A binder for the ArsR family transcriptional regulator of Aeromicrobium marinum has two kinds of surface to satisfy. The target's helices present greasy side chains that need covering, while its loops offer carboxylates and backbone groups that need polar partners once water is displaced. All structures and binding effects here are model predictions, and experiments might show otherwise.

Target sequence: MADPTRSRLLMALLEGPAYPGDLARDLDLTRPNVSNHLACLRDCGIVVAEPEGRHTRYAVADPHLAGSLIALIDVTLAVDDSAPCIDKECVLPGCGSQGASA

Starting minibinder, 94 residues: QSRRERLLIILIELLFPILSGFPPRENMSEEEAREYFRKNGYSKRLARALRELRKAGFSPSKRKALYEKAKELRKSLSSKERISIIEKIYKFLQ

Here is the predicted structure of the unmutated complex.
Amino acid sequence: MADPTRSRLLMALLEGPAYPGDLARDLDLTRPNVSNHLACLRDCGIVVAEPEGRHTRYAVADPHLAGSLIALIDVTLAVDDSAPCIDKECVLPGCGSQGASA
Amino acid sequence: QSRRERLLIILIELLFPILSGFPPRENMSEEEAREYFRKNGYSKRLARALRELRKAGFSPSKRKALYEKAKELRKSLSSKERISIIEKIYKFLQ
């Protein structure tokens, strides 16, 4: 099961590049905890570390990954949760509860 | 915040099987692809992701929209771009 702290950090980095100190403050985490999780994300290739003098800035490494996740998040914000699925060709489990032709 | 944190994980779990592609080889028949995904669990991963969305309270219309957006994203990405994303996501889900 993925660590929730790691997903919190990734969510924040989807909003833009950030420094470990700012991430720790904004998410109410310790700096060592943030640094450990950022290292894991970097080892996975999800983020890159960019040195800026004494500081290191982290950003999502792959703009296509970032764009894909942002697009999916935007769908969760745009689609009305109370609206029923009216697509009669929908084959997804639980869609419309009446997806008989699926 | 817990819902948002879990949301990102679920979205990544949805994106992974869709980007992994059908079929895994260019000339694989639909029957071969279906068997390959059944044997390797890709269809189980997709079904799990959709089940987790339902358990998270997402309506059928939202789950449909997410599925369709993920398929659209797959079509818009080159094979190289998809492979790069898949490798990173796989390591992340470990």

Each mutant is built on the baseline, the best design so far. Swaps are always in the binder, and the contact partners named for them belong to the target.

The first mutant combines p.Leu77Met, p.Glu81Asp and p.Lys91Trp. Leu77 and Glu81 meet target His64, the glutamate through a hydrogen bond, and Lys91 rests on Cys44. Together the swaps greatly weaken predicted binding. The model cannot place the mutant reliably, so contacts offer no explanation.

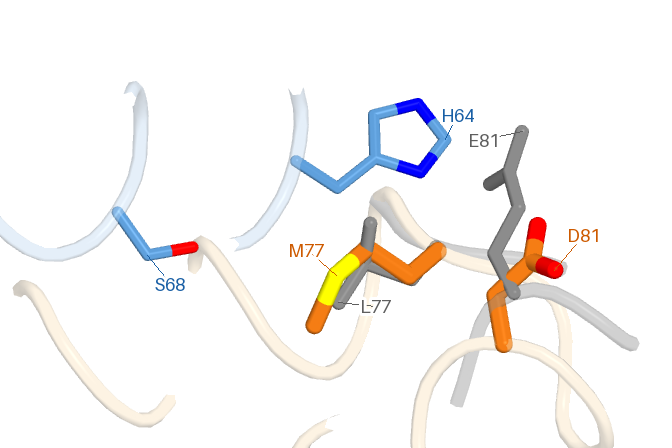
Swaps p.Leu77Met and p.Glu81Asp near target His64 and Ser68, with old side chains gray, new ones orange and target residues blue. Throughout, dashed lines are the polar contacts of just the one model drawn; the text goes by what most predictions agree on, which may be fewer bonds.

Next come p.Leu15Ala, p.Leu73Ile, p.Leu77His and p.Ile85Leu. The original residues line one target helix, covering His64, Leu65, Ser68, Ala71 and Leu72. The modelled interface binds far worse. No dependable complex emerges, though disturbing so much of one hydrophobic strip is a plausible cause.

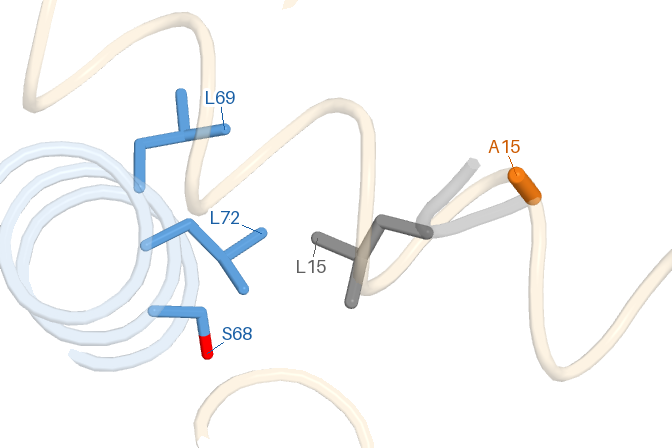
Swap p.Leu15Ala, laid onto the earlier pose, with target Ser68, Leu69 and Leu72.

In the pair p.Gly41Ile and p.Ile89Leu, Gly41 has no lasting target contact, while Ile89 sits against Leu65. By the model's reckoning, this mutant is a stronger binder, and it becomes the baseline. Leu89 still meets Leu65, and Ile41 stays off the interface. Moving the side-chain branch outward may improve the fit at 89, or replacing glycine may steady the binder's third helix.

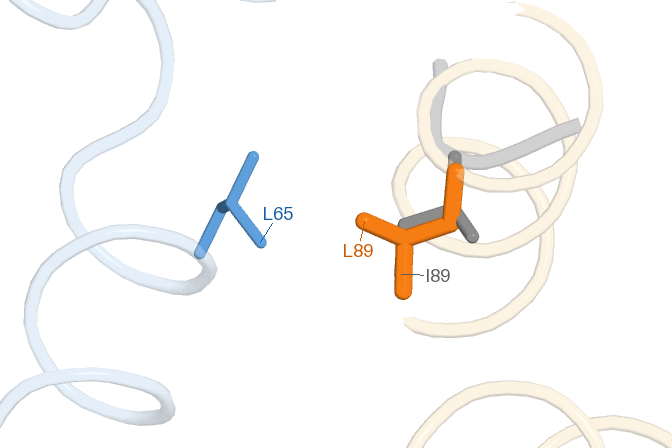
Swap p.Ile89Leu beside target Leu65.

Swaps p.Leu11Glu and p.Leu73Ile alter two leucines that share target Leu72. Leu11 also covers Ile73 and Thr76, and binder Leu73 covers Ser68 and Ala71. Predicted binding falls below the baseline's. Glu11 gains a hydrogen bond to Thr76, but the new isoleucine loses Ala71. Burying a carboxylate among greasy residues may cost more than that bond repays.

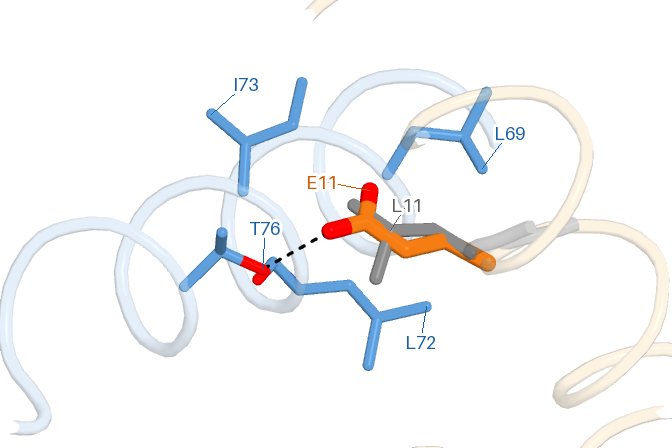
Swap p.Leu11Glu among target Leu69, Leu72, Ile73 and Thr76.

The set p.Phe16Met, p.Pro23Gly, p.Ala47Leu and p.Arg54Lys changes residues with no persistent hold on the target. In the computed assessment it outperforms the baseline, and all four swaps are kept. Leu47 only grazes Pro93, while binder Lys62 regains a hydrogen bond to the backbone of target Val79. The benefit may be indirect, since the swapped residues' own contacts hardly explain it.

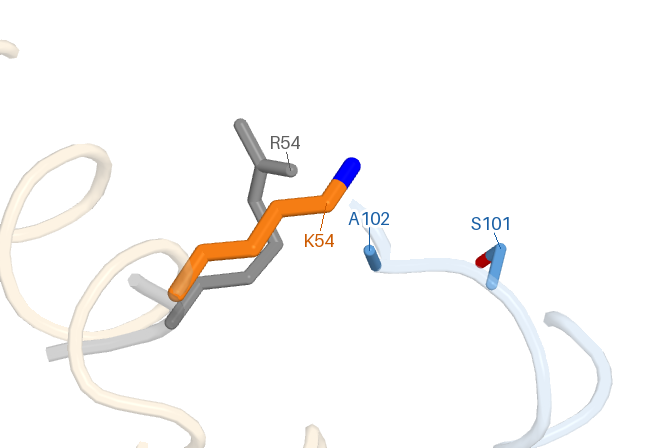
Swap p.Arg54Lys with target Ser101 and Ala102.

Now consider p.Leu8His and p.Leu89Met. Leu8 nestles against Ser7, Leu10 and Met11, and Leu89 against Leu65. This mutant is expected to bind far less tightly than the baseline. His8 hydrogen-bonds to Ser7 but gives up Leu10, while Met89 retains Leu65. A polar ring probably suits the first patch poorly, although the methionine may share the blame.

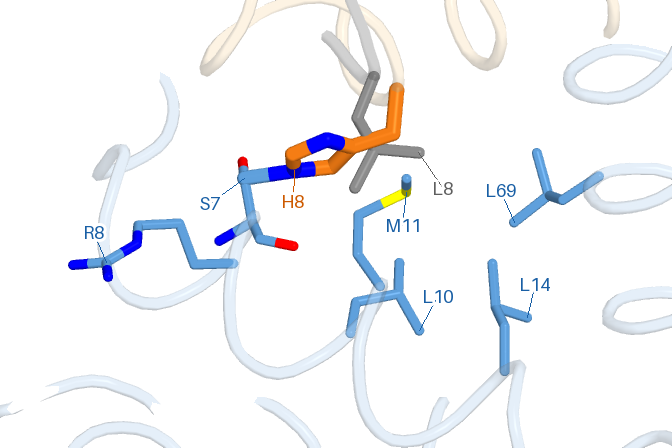
Swap p.Leu8His near target Ser7, Leu10, Met11 and Leu14.

In the binder's second helix, p.Arg34Glu and p.Phe37Leu replace an arginine that brushes target Val91 and a ring that leans on it. The swaps leave predicted binding about as it is, and are not kept. Neither new residue holds on to Val91, suggesting that this contact is dispensable.

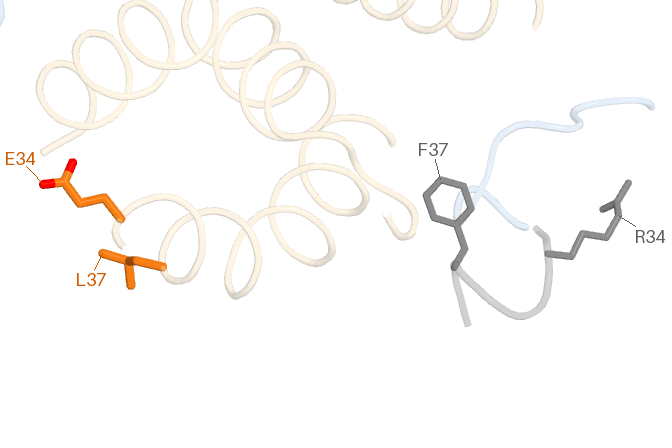
Swaps p.Phe37Leu and p.Arg34Glu, with the old binder laid onto the new pose.

Another mutant pairs p.Pro60Lys with p.Leu89Ala. Pro60 lies against Cys85, and Leu89 against Leu65. The modelled interface binds worse. Neither replacement keeps a stable contact, and binder Ser59 loses a hydrogen bond to target Asp81. Alanine is probably too short to reach Leu65, but the two effects cannot be separated.

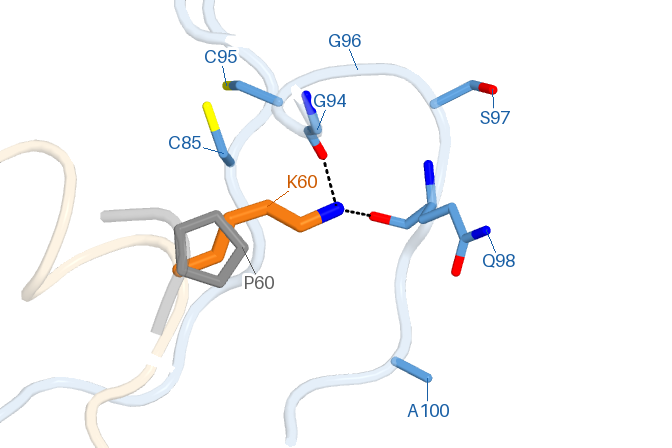
Swap p.Pro60Lys near target Cys85, Gly94 and Cys95.

Take p.Lys62Met, p.Lys69Tyr, p.Lys88Leu and p.Leu93Val together. Lys62 forms a salt bridge with Asp81 and hydrogen-bonds to the backbone of Thr76 and Val79. Lys69 lies across Ala71, Leu72 and Val75, Lys88 pairs with Asp62, and Leu93 shares a backbone hydrogen bond with Ala2. The model rates this mutant a much weaker binder and finds no trustworthy arrangement for it. Removing two positive charges that face aspartates is a likely contributor.

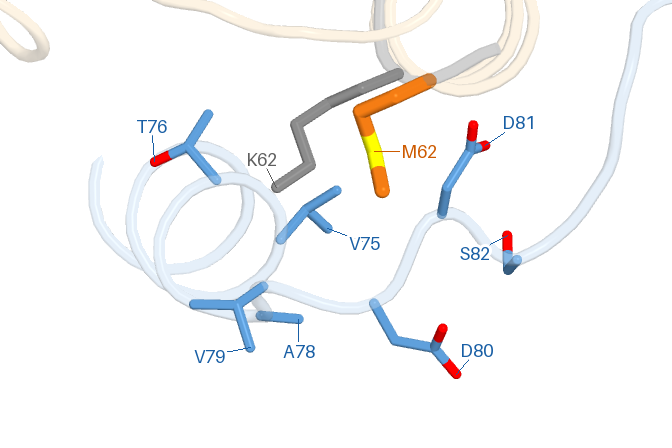
Swap p.Lys62Met near target Thr76, Val79 and Asp81.

Swaps p.Arg4Phe, p.Glu5Leu, p.Ile9Arg and p.Gln94Ile sit near the binder's ends. Arg4 touches Met11 and pairs with Glu15, Glu5 pairs with Arg8, and the other two skim the target's N-terminal region. Computed binding falls far short of the baseline's. Phe4 still touches Met11 and Leu5 still touches Arg8, but both salt bridges are gone. Nonpolar contact seems a poor substitute for matched charges here.

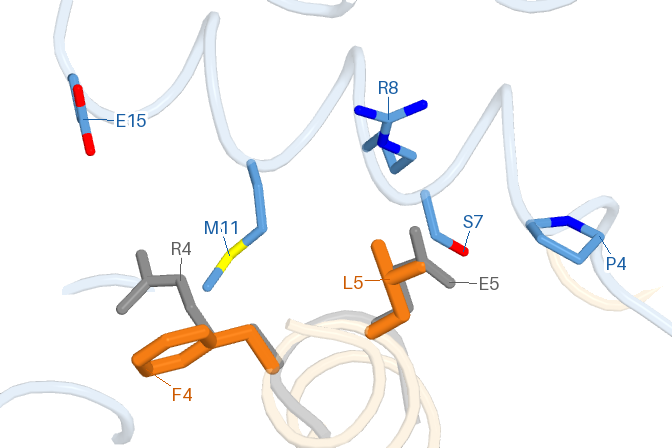
Swaps p.Glu5Leu and p.Arg4Phe near target Ser7, Arg8, Met11 and Glu15.

The next mutant carries p.Arg4Asn, p.Leu11Val, p.Leu73Ile and p.Leu89Val. Arg4 bridges to Glu15, and the three leucines cover the target helix from Leu65 to Thr76. Assessed by the model, it greatly underperforms the baseline. The bridge disappears, Val11 keeps only Leu72, the new isoleucine loses Ala71, and Val89 scarcely reaches Leu65. Side chains that branch close to the backbone appear to lack the reach this surface needs.

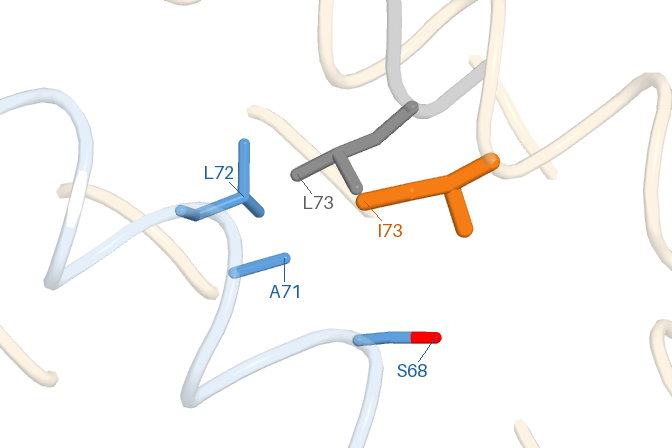
Swap p.Leu73Ile with target Ser68, Ala71 and Leu72.

Swaps p.Phe37Leu and p.Leu89Ile revisit the contacts with target Val91 and Leu65. The mutant is predicted to bind much less tightly. Leu37 lets go of Val91, and Ile89 still touches Leu65, but binder Lys88 no longer does. Because p.Phe37Leu is tolerated alongside p.Arg34Glu, suspicion falls on position 89, where even an isomer of leucine seems to fit differently.

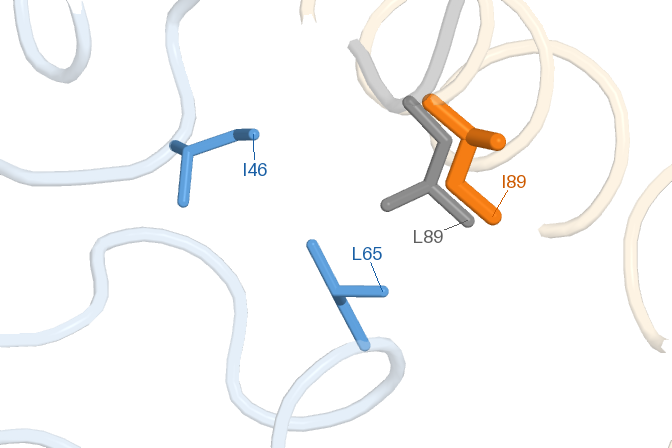
Swap p.Leu89Ile with target Ile46 and Leu65.

Now p.Arg34Glu, p.Leu66Phe, p.Glu81Thr and p.Leu89Ile arrive together. Leu66 sits among Leu72, Val75 and Thr76, while Arg34 grazes Val91, Glu81 bonds to His64 and Leu89 meets Leu65. The combination sharply weakens predicted binding, leaving no reliable structure to inspect. The phenyl ring may crowd its site, though isoleucine at 89 is already suspect.

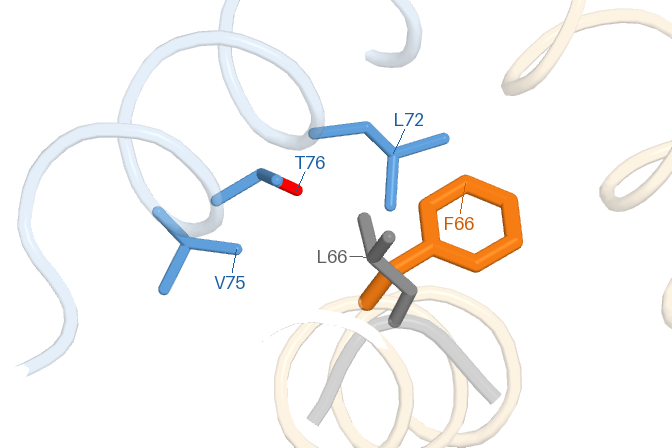
Swap p.Leu66Phe with target Leu72, Val75 and Thr76.

Another set comprises p.Leu8Val, p.Gly57Tyr, p.Lys62His and p.Lys64Phe. Leu8 covers Ser7, Leu10 and Met11, Gly57 brushes Asp81, and the lysines form salt bridges with Asp81 and Asp87. The computed interface binds far worse, and its geometry is uncertain. Neither phenylalanine nor a mostly neutral histidine is likely to replace lysine against this acidic loop.

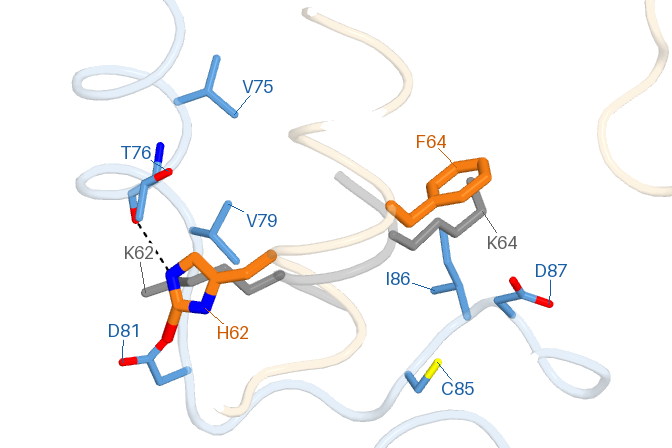
Swaps p.Lys62His and p.Lys64Phe near target Thr76, Val79, Asp81 and Asp87.

Swaps p.Pro17Ala, p.Leu46Ile and p.Ala56Leu affect helical residues without a regular target partner. By the model's reckoning the mutant is a stronger binder, so it becomes the baseline. The new residues also stay clear of the target, yet binder Ile12, Leu15 and Leu47 now settle against target Leu69, Ser68 and Pro93, respectively. Proline interrupts a helix's hydrogen bonding, so its removal may help the first helix seat itself, though no mutant tests that swap alone.

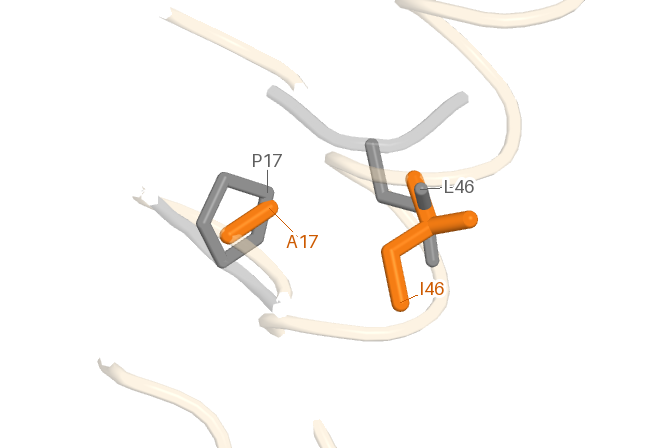
Swaps p.Pro17Ala and p.Leu46Ile, with no target residue near enough to draw.

On this baseline come p.Tyr42Lys, p.Leu47Ala and p.Leu89Ile. Tyr42 has no stable partner, Leu47 rests on Pro93, and Leu89 on Leu65. Predicted binding lags far behind the baseline's. Ala47 scarcely reaches Pro93, while Ile89 keeps Leu65. The shorter side chain at 47 may matter, and returning to isoleucine at 89 again accompanies a large loss.

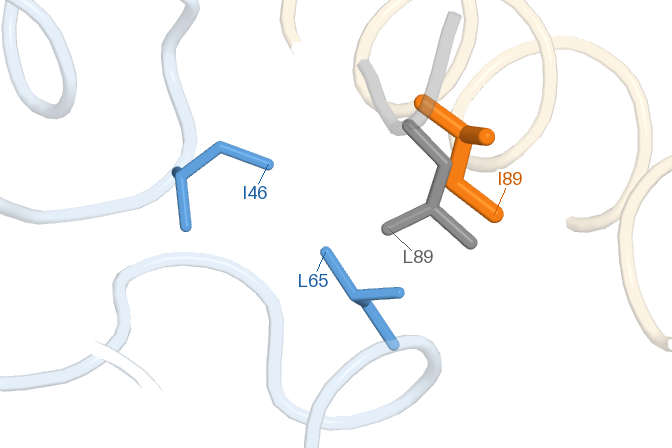
Swap p.Leu89Ile beside target Ile46 and Leu65.

Consider p.Pro60Ala, p.Glu68Lys and p.Glu81Ala. Pro60 touches Cys85, Glu68 has no lasting partner, and Glu81 hydrogen-bonds to His64. In the model this mutant performs much like the baseline, which is retained. Ala60 merely brushes Gly94, and Ala81 touches His64 without the bond. Neither the proline nor that bond appears essential, although new hydrogen bonds from binder Ser59 and Lys62 may compensate.

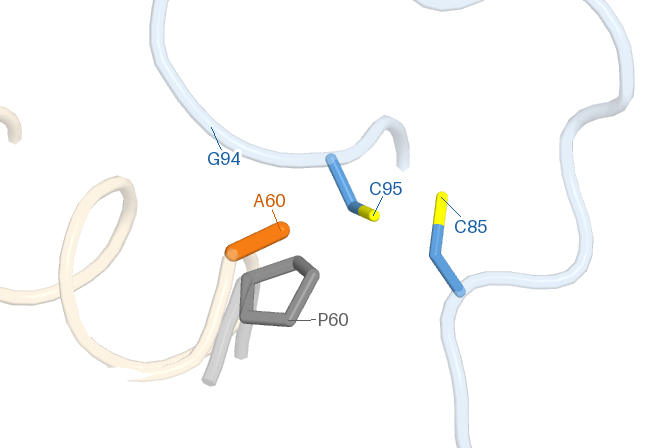
Swap p.Pro60Ala with target Cys85, Gly94 and Cys95.

In the mutant with p.Lys54Arg, p.Ser61Lys and p.Leu73Phe, the original Lys54 is off the interface, Ser61 bonds to the backbone of Ala83, and Leu73 covers Ser68, Ala71 and Leu72. It is expected to bind far less tightly. Lys61 trades the hydrogen bond for contact with Val79, Phe73 meets His64 and Ser68 instead of Ala71 and Leu72, and binder Leu15 loses its hold on that helix. The ring may be too bulky, with the lost bond adding to the cost.

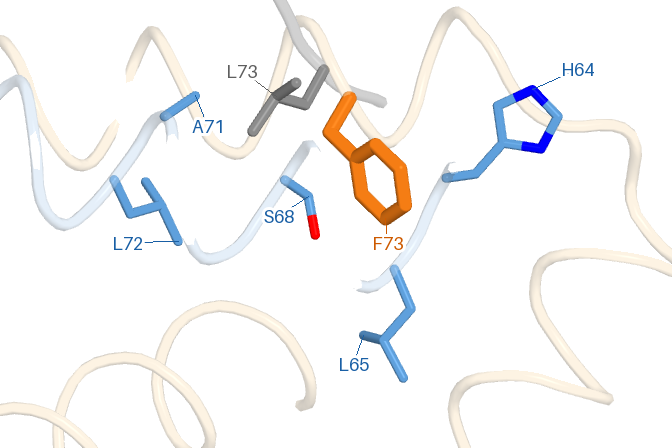
Swap p.Leu73Phe near target His64, Ser68, Ala71 and Leu72.

The best design carries p.Phe16Met, p.Pro17Ala, p.Pro23Gly, p.Gly41Ile, p.Leu46Ile, p.Ala47Leu, p.Arg54Lys, p.Ala56Leu and p.Ile89Leu. It is predicted to bind far better than the start, and the model is confident of its interface.

Final sequence: QSRRERLLIILIELLMAILSGFGPRENMSEEEAREYFRKNIYSKRILRALRELKKLGFSPSKRKALYEKAKELRKSLSSKERISIIEKLYKFLQ

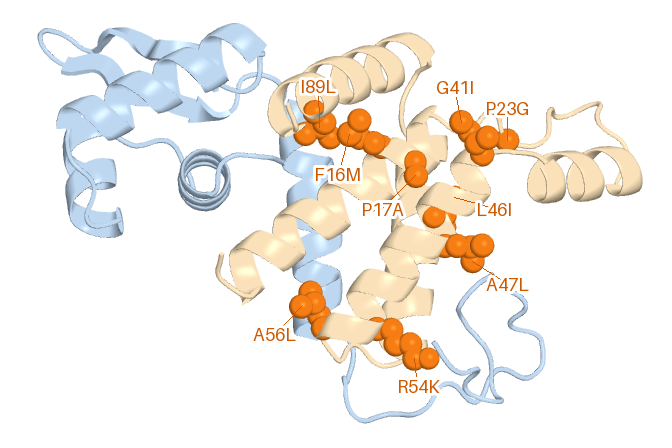
The final complex, with the target pale blue, the binder pale orange and side chains that differ from the start as orange spheres.

Against this target's helices, the predictions favor leucine at binder positions 8, 11, 66, 73 and 89. The evidence is strongest at 89, opposite target Leu65, while the other positions are judged only from combined swaps. Mutants that put polar, shorter, aromatic or beta-branched side chains at these sites all fare worse in the model.

Around that core, the predictions favor matched charges: binder Lys62, Lys64 and Lys88 opposite target Asp81, Asp87 and Asp62, and binder Glu5 opposite target Arg8, with binder Ser61 bonding to the loop backbone. Exchanging those charges for greasy groups is best avoided. Binder Phe37, Pro60 and Glu81 look more forgiving. The predicted gains come from mutants that preserve both the hydrophobic core and these charges while mostly adjusting residues outside the direct interface.